# Engineering a nanobody against a winged helix-turn-helix regulator

The target is a winged helix-turn-helix transcriptional regulator from a Candidatus Bathyarchaeota archaeon.

Target sequence: MTAIDILKVIEQNPRITPTEISHLLKVSAQHVRNILTVLAELGLVQTPARGVYVITNLGKHLLKESETRLKEKQ

Starting nanobody, numbered sequentially: QVQLVESGGGSVQAGGSLRLSCAASGRTSDNAIMAWFRQAPGKERENVAVISKRGGVTYYAESVKGRFTISRDNAKNTVYLQMNSLKPEDTAVYYCAAIEPRRDDDGYTDDILYWGQGTQVTVSS

The two are predicted to dock like this:
């Protein structure tokens, strides 16, 4: 499970909470919160309100590379 | 507005090293989040590494982990990419990028992404 997995979930589910992410990806909520802190520090997400995460343009560019890799493997 | 100028590209044999620099100029804070991207011929631009405003947090693409190191010198408004153990698949134009968050009063944010012009890295076998 990677930071990319969490970033992708946020892009696809704009109102998803850390608890919902933890259930989807089967990791602890604390692990999700730790990764969200890193993503925010790296500018891949922003938090306009508590518990709300929005992907940034930098984050979208990073995800485009991940989508290309998935297409190549399929 | 921010201007980014990359330097340090060139040709090197596989197994070699290069160090890229990206100098930021303009009115931006010396605390901008910075990243390196690369684009190989016929491929989409991909992220290589990201570094936080103060340099304490970094991210690397899996393909470069353990070989590349991103760092910054905020006194010089410069970010670096140390590339070791270079492989032919690292051949690409390398772009520096900076993110500048835009804020409004309702908590909605829309960031601005700035790009440099790129520097060519060629790794021959």
């Amino acid at each position: 499970m990677t930071a990319i997995d969490i970033l992708k979930v946020i892009e696809q589910n704009p109102r998803i909470t850390p608890t919902e992410i933890s259930h989807l990806l089967k990791v602890s909520a604390q692990h999700v919160r730790n990764i969200l802190t890193v993503l925010a520090e790296l500018g891949l997400v922003q938090t306009p309100a508590r518990g709300v995460y929005v992907i940034t343009n930098l984050g979208k560019h990073l995800l485009k590379e991940s989508e290309t890799r998935l297409k190549e493997k399929q | 507005q921010v201007q980014l100028v990359e330097s340090g590209g060139g040709s090197v044999q596989a197994g070699g090293s290069l160090r890229l620099s990206c100098a930021a100029s303009g009115r931006t804070s010396d605390n901008a989040i910075m990243a390196w991207f690369r684009q190989a011929p016929g491929k989409e631009r991909e992220n290589v590494a990201v570094i936080s405003k103060r340099g304490g947090v970094t991210y690397y693409a899996e393909s470069v982990k353990g070989r590349f190191t991103i760092s910054r010198d905020n006194a010089k408004n410069t970010v670096y990419l140390q590339m070791n153990s270079l492989k032919p698949e690292d051949t690409a134009v390398y772009y520096c990028a900076a993110i500048e968050p835009r804020r409004d009063d309702d908590g909605y944010t829309d960031d601005i992404l700035y790009w440099g012009q790129g520097t060519q890295v060629t790794v021959s076998s």

All structures and effects described here are computed rather than measured, and real binding may differ.

## Trial 1: S52→R/I99→L

With S52→R/I99→L, predicted binding suffers greatly relative to the starting design, our initial baseline. Binder S52, in CDR2, rests against target E41, while I99, in CDR3, meets target L58. The variant has no reliable pose, and either replacement could be responsible.

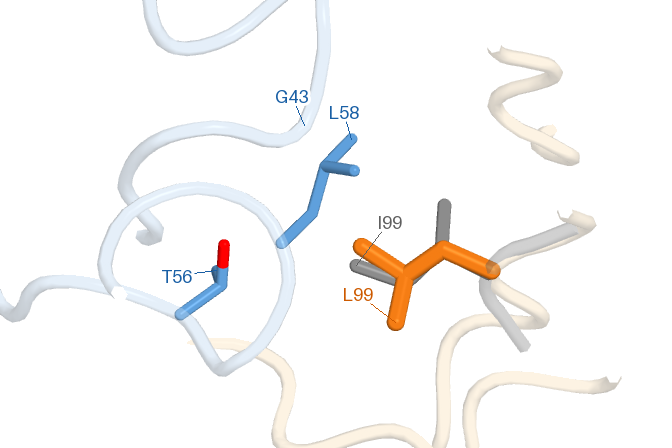
I99→L laid onto the baseline pose, with the old side chain gray, the new one orange and target G43, T56 and L58 blue. These views use one predicted model apiece and draw its polar contacts as dashes; only those that persist from model to model count as bonds in the text.

## Trial 2: S52→R/L113→I

Once S52→R/L113→I is introduced, binding is expected to fall sharply. Arginine might pair with target E41, but needs far more room than serine. Isoleucine moves the branch point of CDR3 residue L113, which lies against target L58 and H61. No convincing complex forms to distinguish these effects.

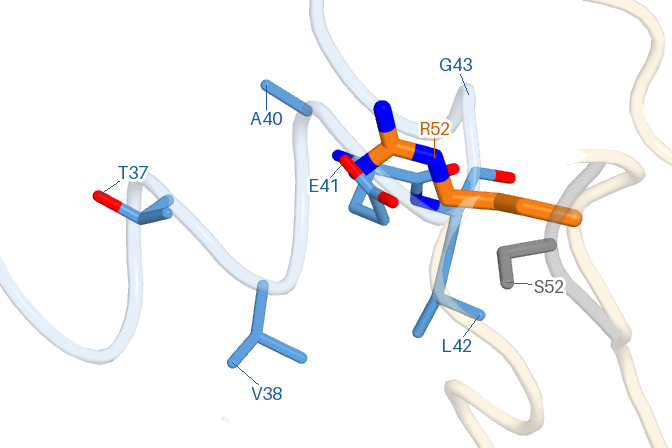
S52→R laid onto the baseline pose near target V38, E41 and L42.

## Trial 3: G107→Y/L113→D

G107→Y/L113→D is predicted to reduce affinity greatly, leaving the pose uncertain. Binder G107, in CDR3, only grazes target P48, and tyrosine adds bulk there while restricting the backbone. Aspartate puts a charge where leucine covered target L58. Either could be costly.

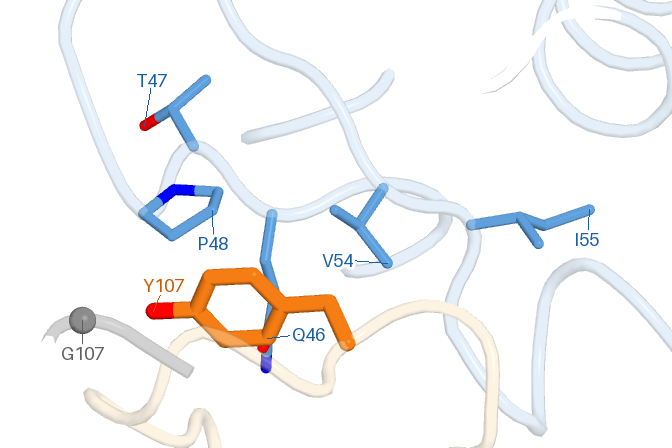
G107→Y laid onto the baseline pose near target Q46, P48 and V54.

## Trial 4: L113→S

With L113→S alone, modelled binding suffers severely, and no dependable pose emerges. Small, polar serine probably cannot replace leucine's hydrophobic packing against target L58 and H61. This single replacement shows that position 113 matters in its own right.

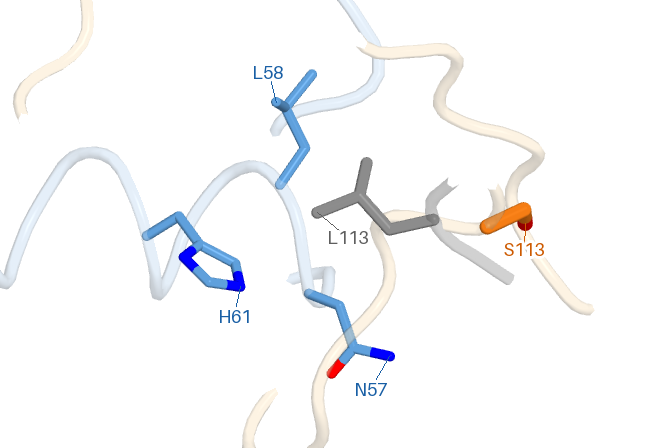
L113→S laid onto the baseline pose beside target N57, L58 and H61.

## Trial 5: Y59→E/G107→A

For Y59→E/G107→A, binding is expected to drop far below the baseline. Binder Y59, in CDR2, contacts target I4 and L62, a hydrophobic surface poorly suited to glutamate. Alanine may also constrain CDR3. The complex is too uncertain to apportion the loss.

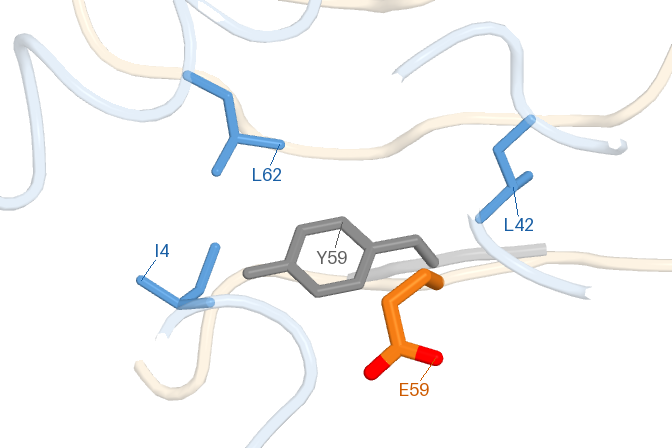
Y59→E laid onto the baseline pose near target I4, L42 and L62.

## Trial 6: A32→L

A32→L is predicted to enhance affinity, and becomes the baseline. Neither side chain at this CDR1 position touches the target consistently, and binder T109 loses its packing against target Q46. The contacts do not explain the gain, though leucine might help shape the binder's loops.

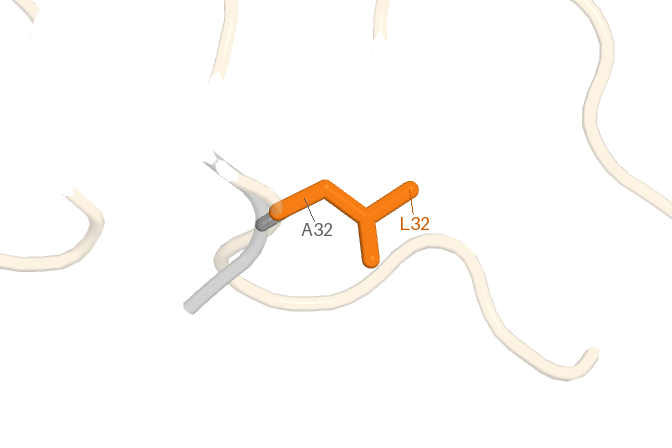
A32→L, with no target residue close enough to be drawn.

## Trial 7: V50→L

With V50→L, predicted binding suffers. Valine at this CDR2 position contacts target L42, and leucine also reaches L44 and L58. Binder N47 gains a backbone hydrogen bond to target E65, but packing is lost between binder N47, I99 and L113 and target L62, T56 and N57, respectively. The larger side chain may be prying neighboring surfaces apart.

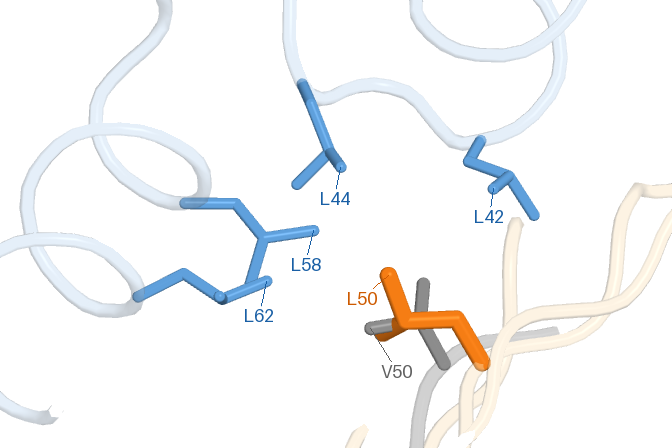
V50→L among target L42, L44, L58 and L62.

## Trial 8: S52→T/G107→E

Once S52→T/G107→E is introduced, binding is expected to decrease greatly, with no credible pose. Threonine adds just a methyl group beside target E41, while glutamate brings charge and reduced flexibility near target P48. Both sites may favor small residues, but neither replacement is tested alone.

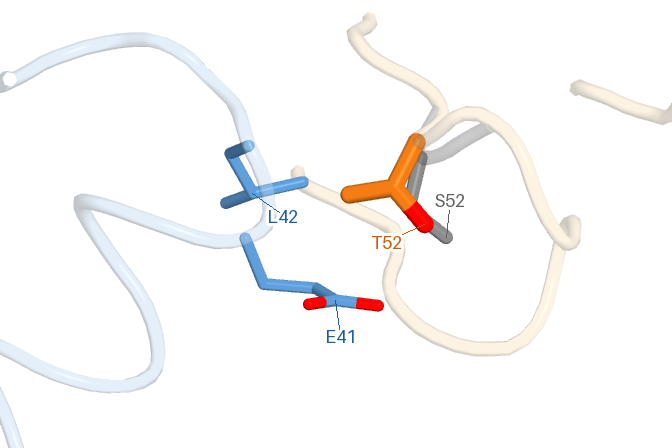
S52→T laid onto the baseline pose beside target E41 and L42.

## Trial 9: D111→H

D111→H is predicted to reduce affinity sharply. Binder D111, in CDR3, nestles against target T56 and N57, hydrogen-bonding through its own backbone and to the backbone of N57. Histidine's bulkier ring probably cannot reproduce that geometry, and the variant finds no settled pose.

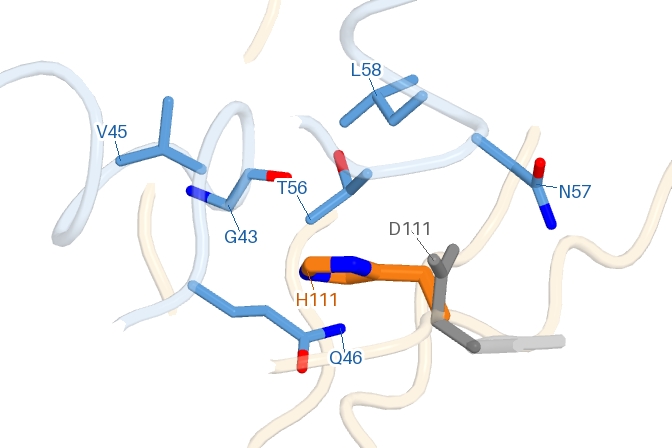
D111→H laid onto the baseline pose near target T56, N57 and L58.

## Trial 10: D111→I

With D111→I, modelled binding suffers heavily, again without a trustworthy pose. Isoleucine's side chain cannot accept a hydrogen bond from the backbone of target N57, which suggests that hydrophobic packing is no substitute for aspartate's polar interactions.

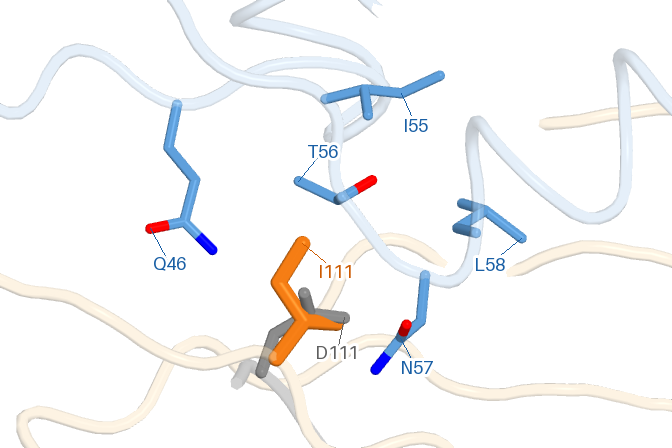
D111→I laid onto the baseline pose near target Q46, T56 and N57.

## Trial 11: D111→N

For D111→N, binding is expected to decrease, and the pose shifts. Asparagine keeps its backbone hydrogen bond to target N57, but now bonds to the backbone of target G43 instead of that of N57. Binder N47 gains a bond to target E65, while binder F37, I99 and L113 each lose some packing. Aspartate's charge probably matters as well as its shape, since exposed backbone NH groups at a helix start welcome a carboxylate.

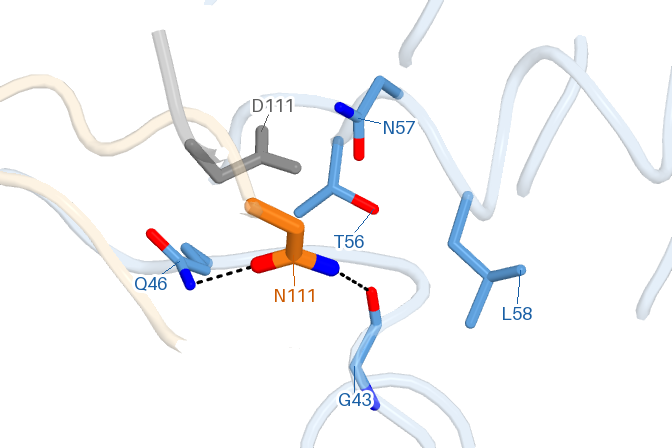
D111→N near target G43, T56 and N57.

## Trial 12: Y59→P

Y59→P is predicted to weaken affinity drastically, and no clear pose remains. Proline removes the ring that lies against target L62 in the baseline, and may also distort the binder's strand.

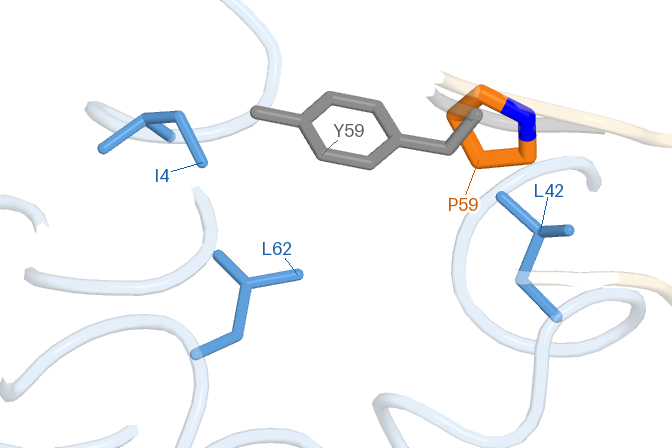
Y59→P laid onto the baseline pose near target I4, L42 and L62.

## Trial 13: V57→T/I99→Q

With V57→T/I99→Q, predicted binding improves greatly, and both replacements enter the baseline. In CDR2, threonine keeps valine's packing against target L42 and adds a hydrogen bond to target E41. Glutamine gives up isoleucine's contact with target T56 but retains L58, and it touches G43 and hydrogen-bonds to its backbone.

Elsewhere, binder Y108 meets target P48, D111 bonds to the backbone of target L58, and S52 leaves target E41. Both new side chains appear to satisfy polar groups while preserving packing, although this trial cannot divide the credit.

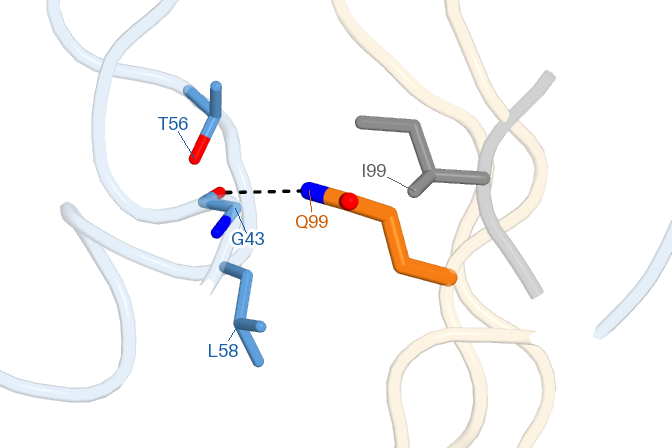
I99→Q beside target G43, T56 and L58.

## Trial 14: K53→R/T57→V

For K53→R/T57→V, binding is expected to stay about level, so the baseline stands. Binder position 53, in CDR2, makes no steady contact with either side chain. Valine trades the hydrogen bond to target E41 for packing, and binder S52 touches E41 again. Unless arginine is compensating, this suggests that Q99 supplies much of the preceding gain.

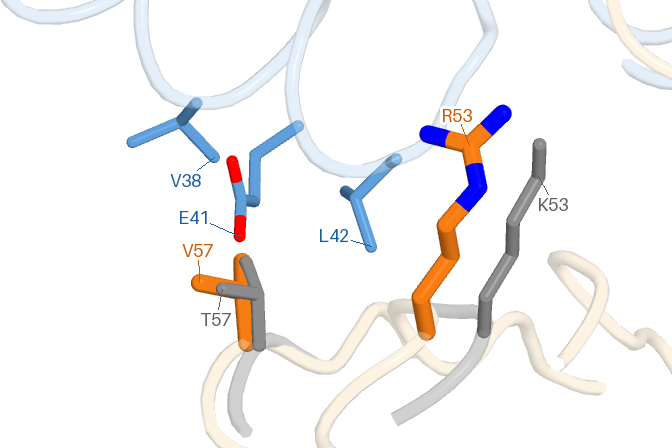
T57→V and K53→R, shown with target V38, E41 and L42.

## Trial 15: Y59→R/D111→R

Y59→R/D111→R is predicted to reduce affinity greatly. Binder R59 keeps target I4 but exchanges L62 for L42. R111 retains its backbone bond to target N57 and hydrogen-bonds to Q46, abandoning the bonds to the backbone of N57 and L58. Smaller rearrangements around binder I33 and Q99 evidently do not compensate. The loss fits the earlier results at position 111, though R59 may contribute.

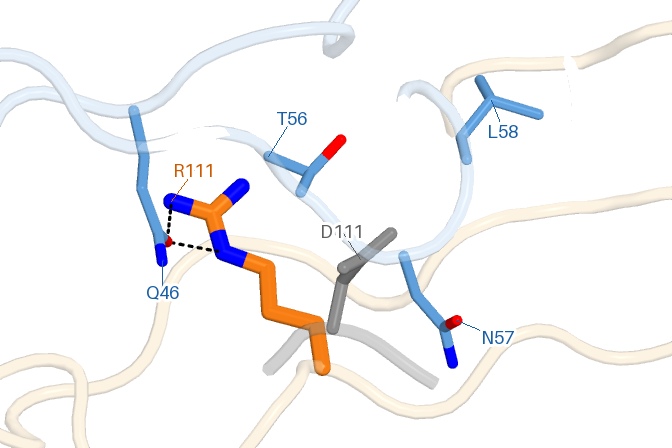
D111→R near target Q46, T56, N57 and L58.

## Trial 16: Y59→M/E100→A

With Y59→M/E100→A, predicted binding is essentially unaffected, and the baseline is kept. Methionine holds on to target L62 and touches L42 instead of I4, so a sizeable hydrophobic side chain may suffice without a ring. Binder position 100, in CDR3, has no persistent contact before or after.

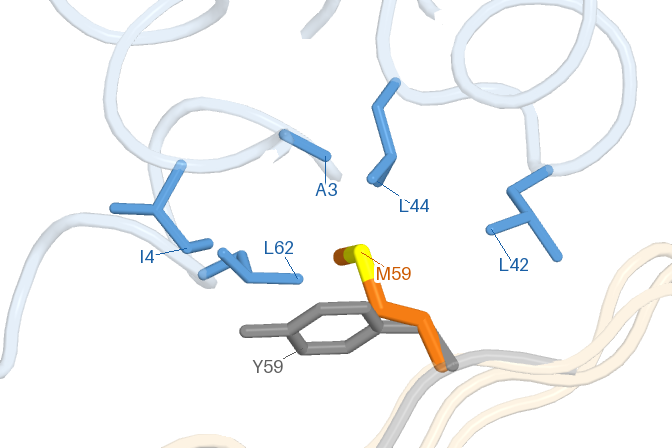
Y59→M among target I4, L42 and L62.

## Trial 17: I33→E/L113→W

Once I33→E/L113→W is introduced, binding is expected to fall steeply, with no well-defined pose. Glutamate places a charge where CDR1 residue I33 contacts target L42, close to the acidic E41. Tryptophan may overfill leucine's space against target N57, L58 and H61. Either could explain the loss.

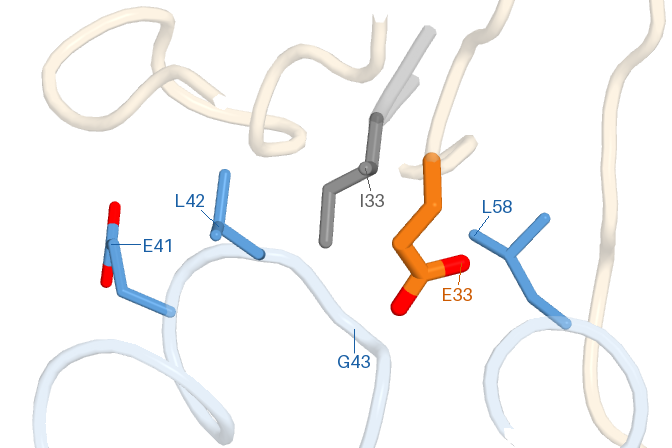
I33→E laid onto the baseline pose near target E41, L42 and L58.

## Trial 18: R102→S/Y114→R

R102→S/Y114→R is predicted to leave affinity about the same, and is not carried forward. Neither CDR3 position engages the target steadily before or after replacement, which probably explains the tolerance.

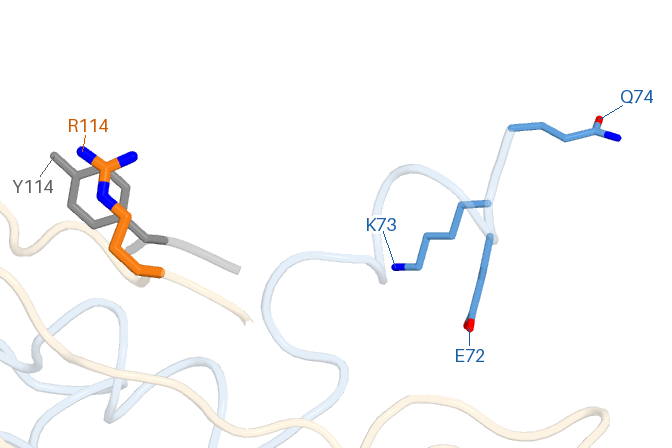
Y114→R, shown with target E72, K73 and Q74.

## What this target wants from a binder

The best design carries A32→L/V57→T/I99→Q. It is predicted to bind far better than the start, with moderate confidence in its modelled interface.

Final sequence: QVQLVESGGGSVQAGGSLRLSCAASGRTSDNLIMAWFRQAPGKERENVAVISKRGGTTYYAESVKGRFTISRDNAKNTVYLQMNSLKPEDTAVYYCAAQEPRRDDDGYTDDILYWGQGTQVTVSS

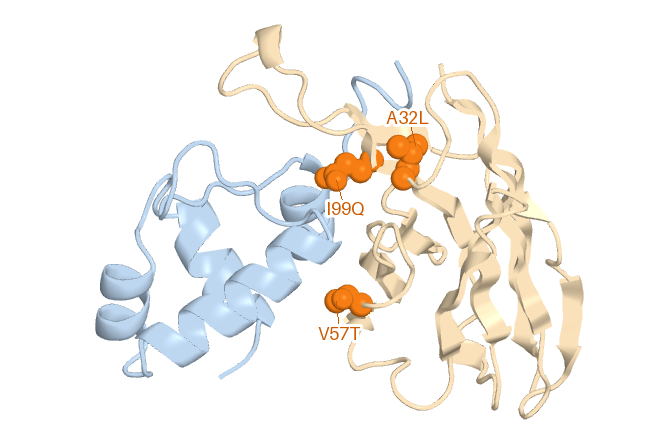
The final complex, with the target pale blue, the binder pale orange and side chains differing from the start as orange spheres.

The predictions favor closely fitted hydrophobic packing. Binder I33 and V50 cover target L42, while L113 and framework residue F37 cover target L58 and H61, with binder W115 also against H61. Position 59 suits tyrosine, or apparently methionine, against target L62, and binder Y108 rests on target P48 and V54.

They also favor precise polar contacts with the target's backbone: aspartate at binder position 111 for target N57 and L58, and probably glutamine at 99 for target G43. Threonine or valine appears acceptable at binder position 57, and leucine is preferred to alanine at 32 for reasons the contacts do not reveal.

The predictions argue against replacing binder D111, enlarging V50 to leucine, or putting serine at 113 or proline at 59. Charges on the hydrophobic contacts, other replacements of L113, and changes to S52 or G107 also look risky, though these are tested only in pairs.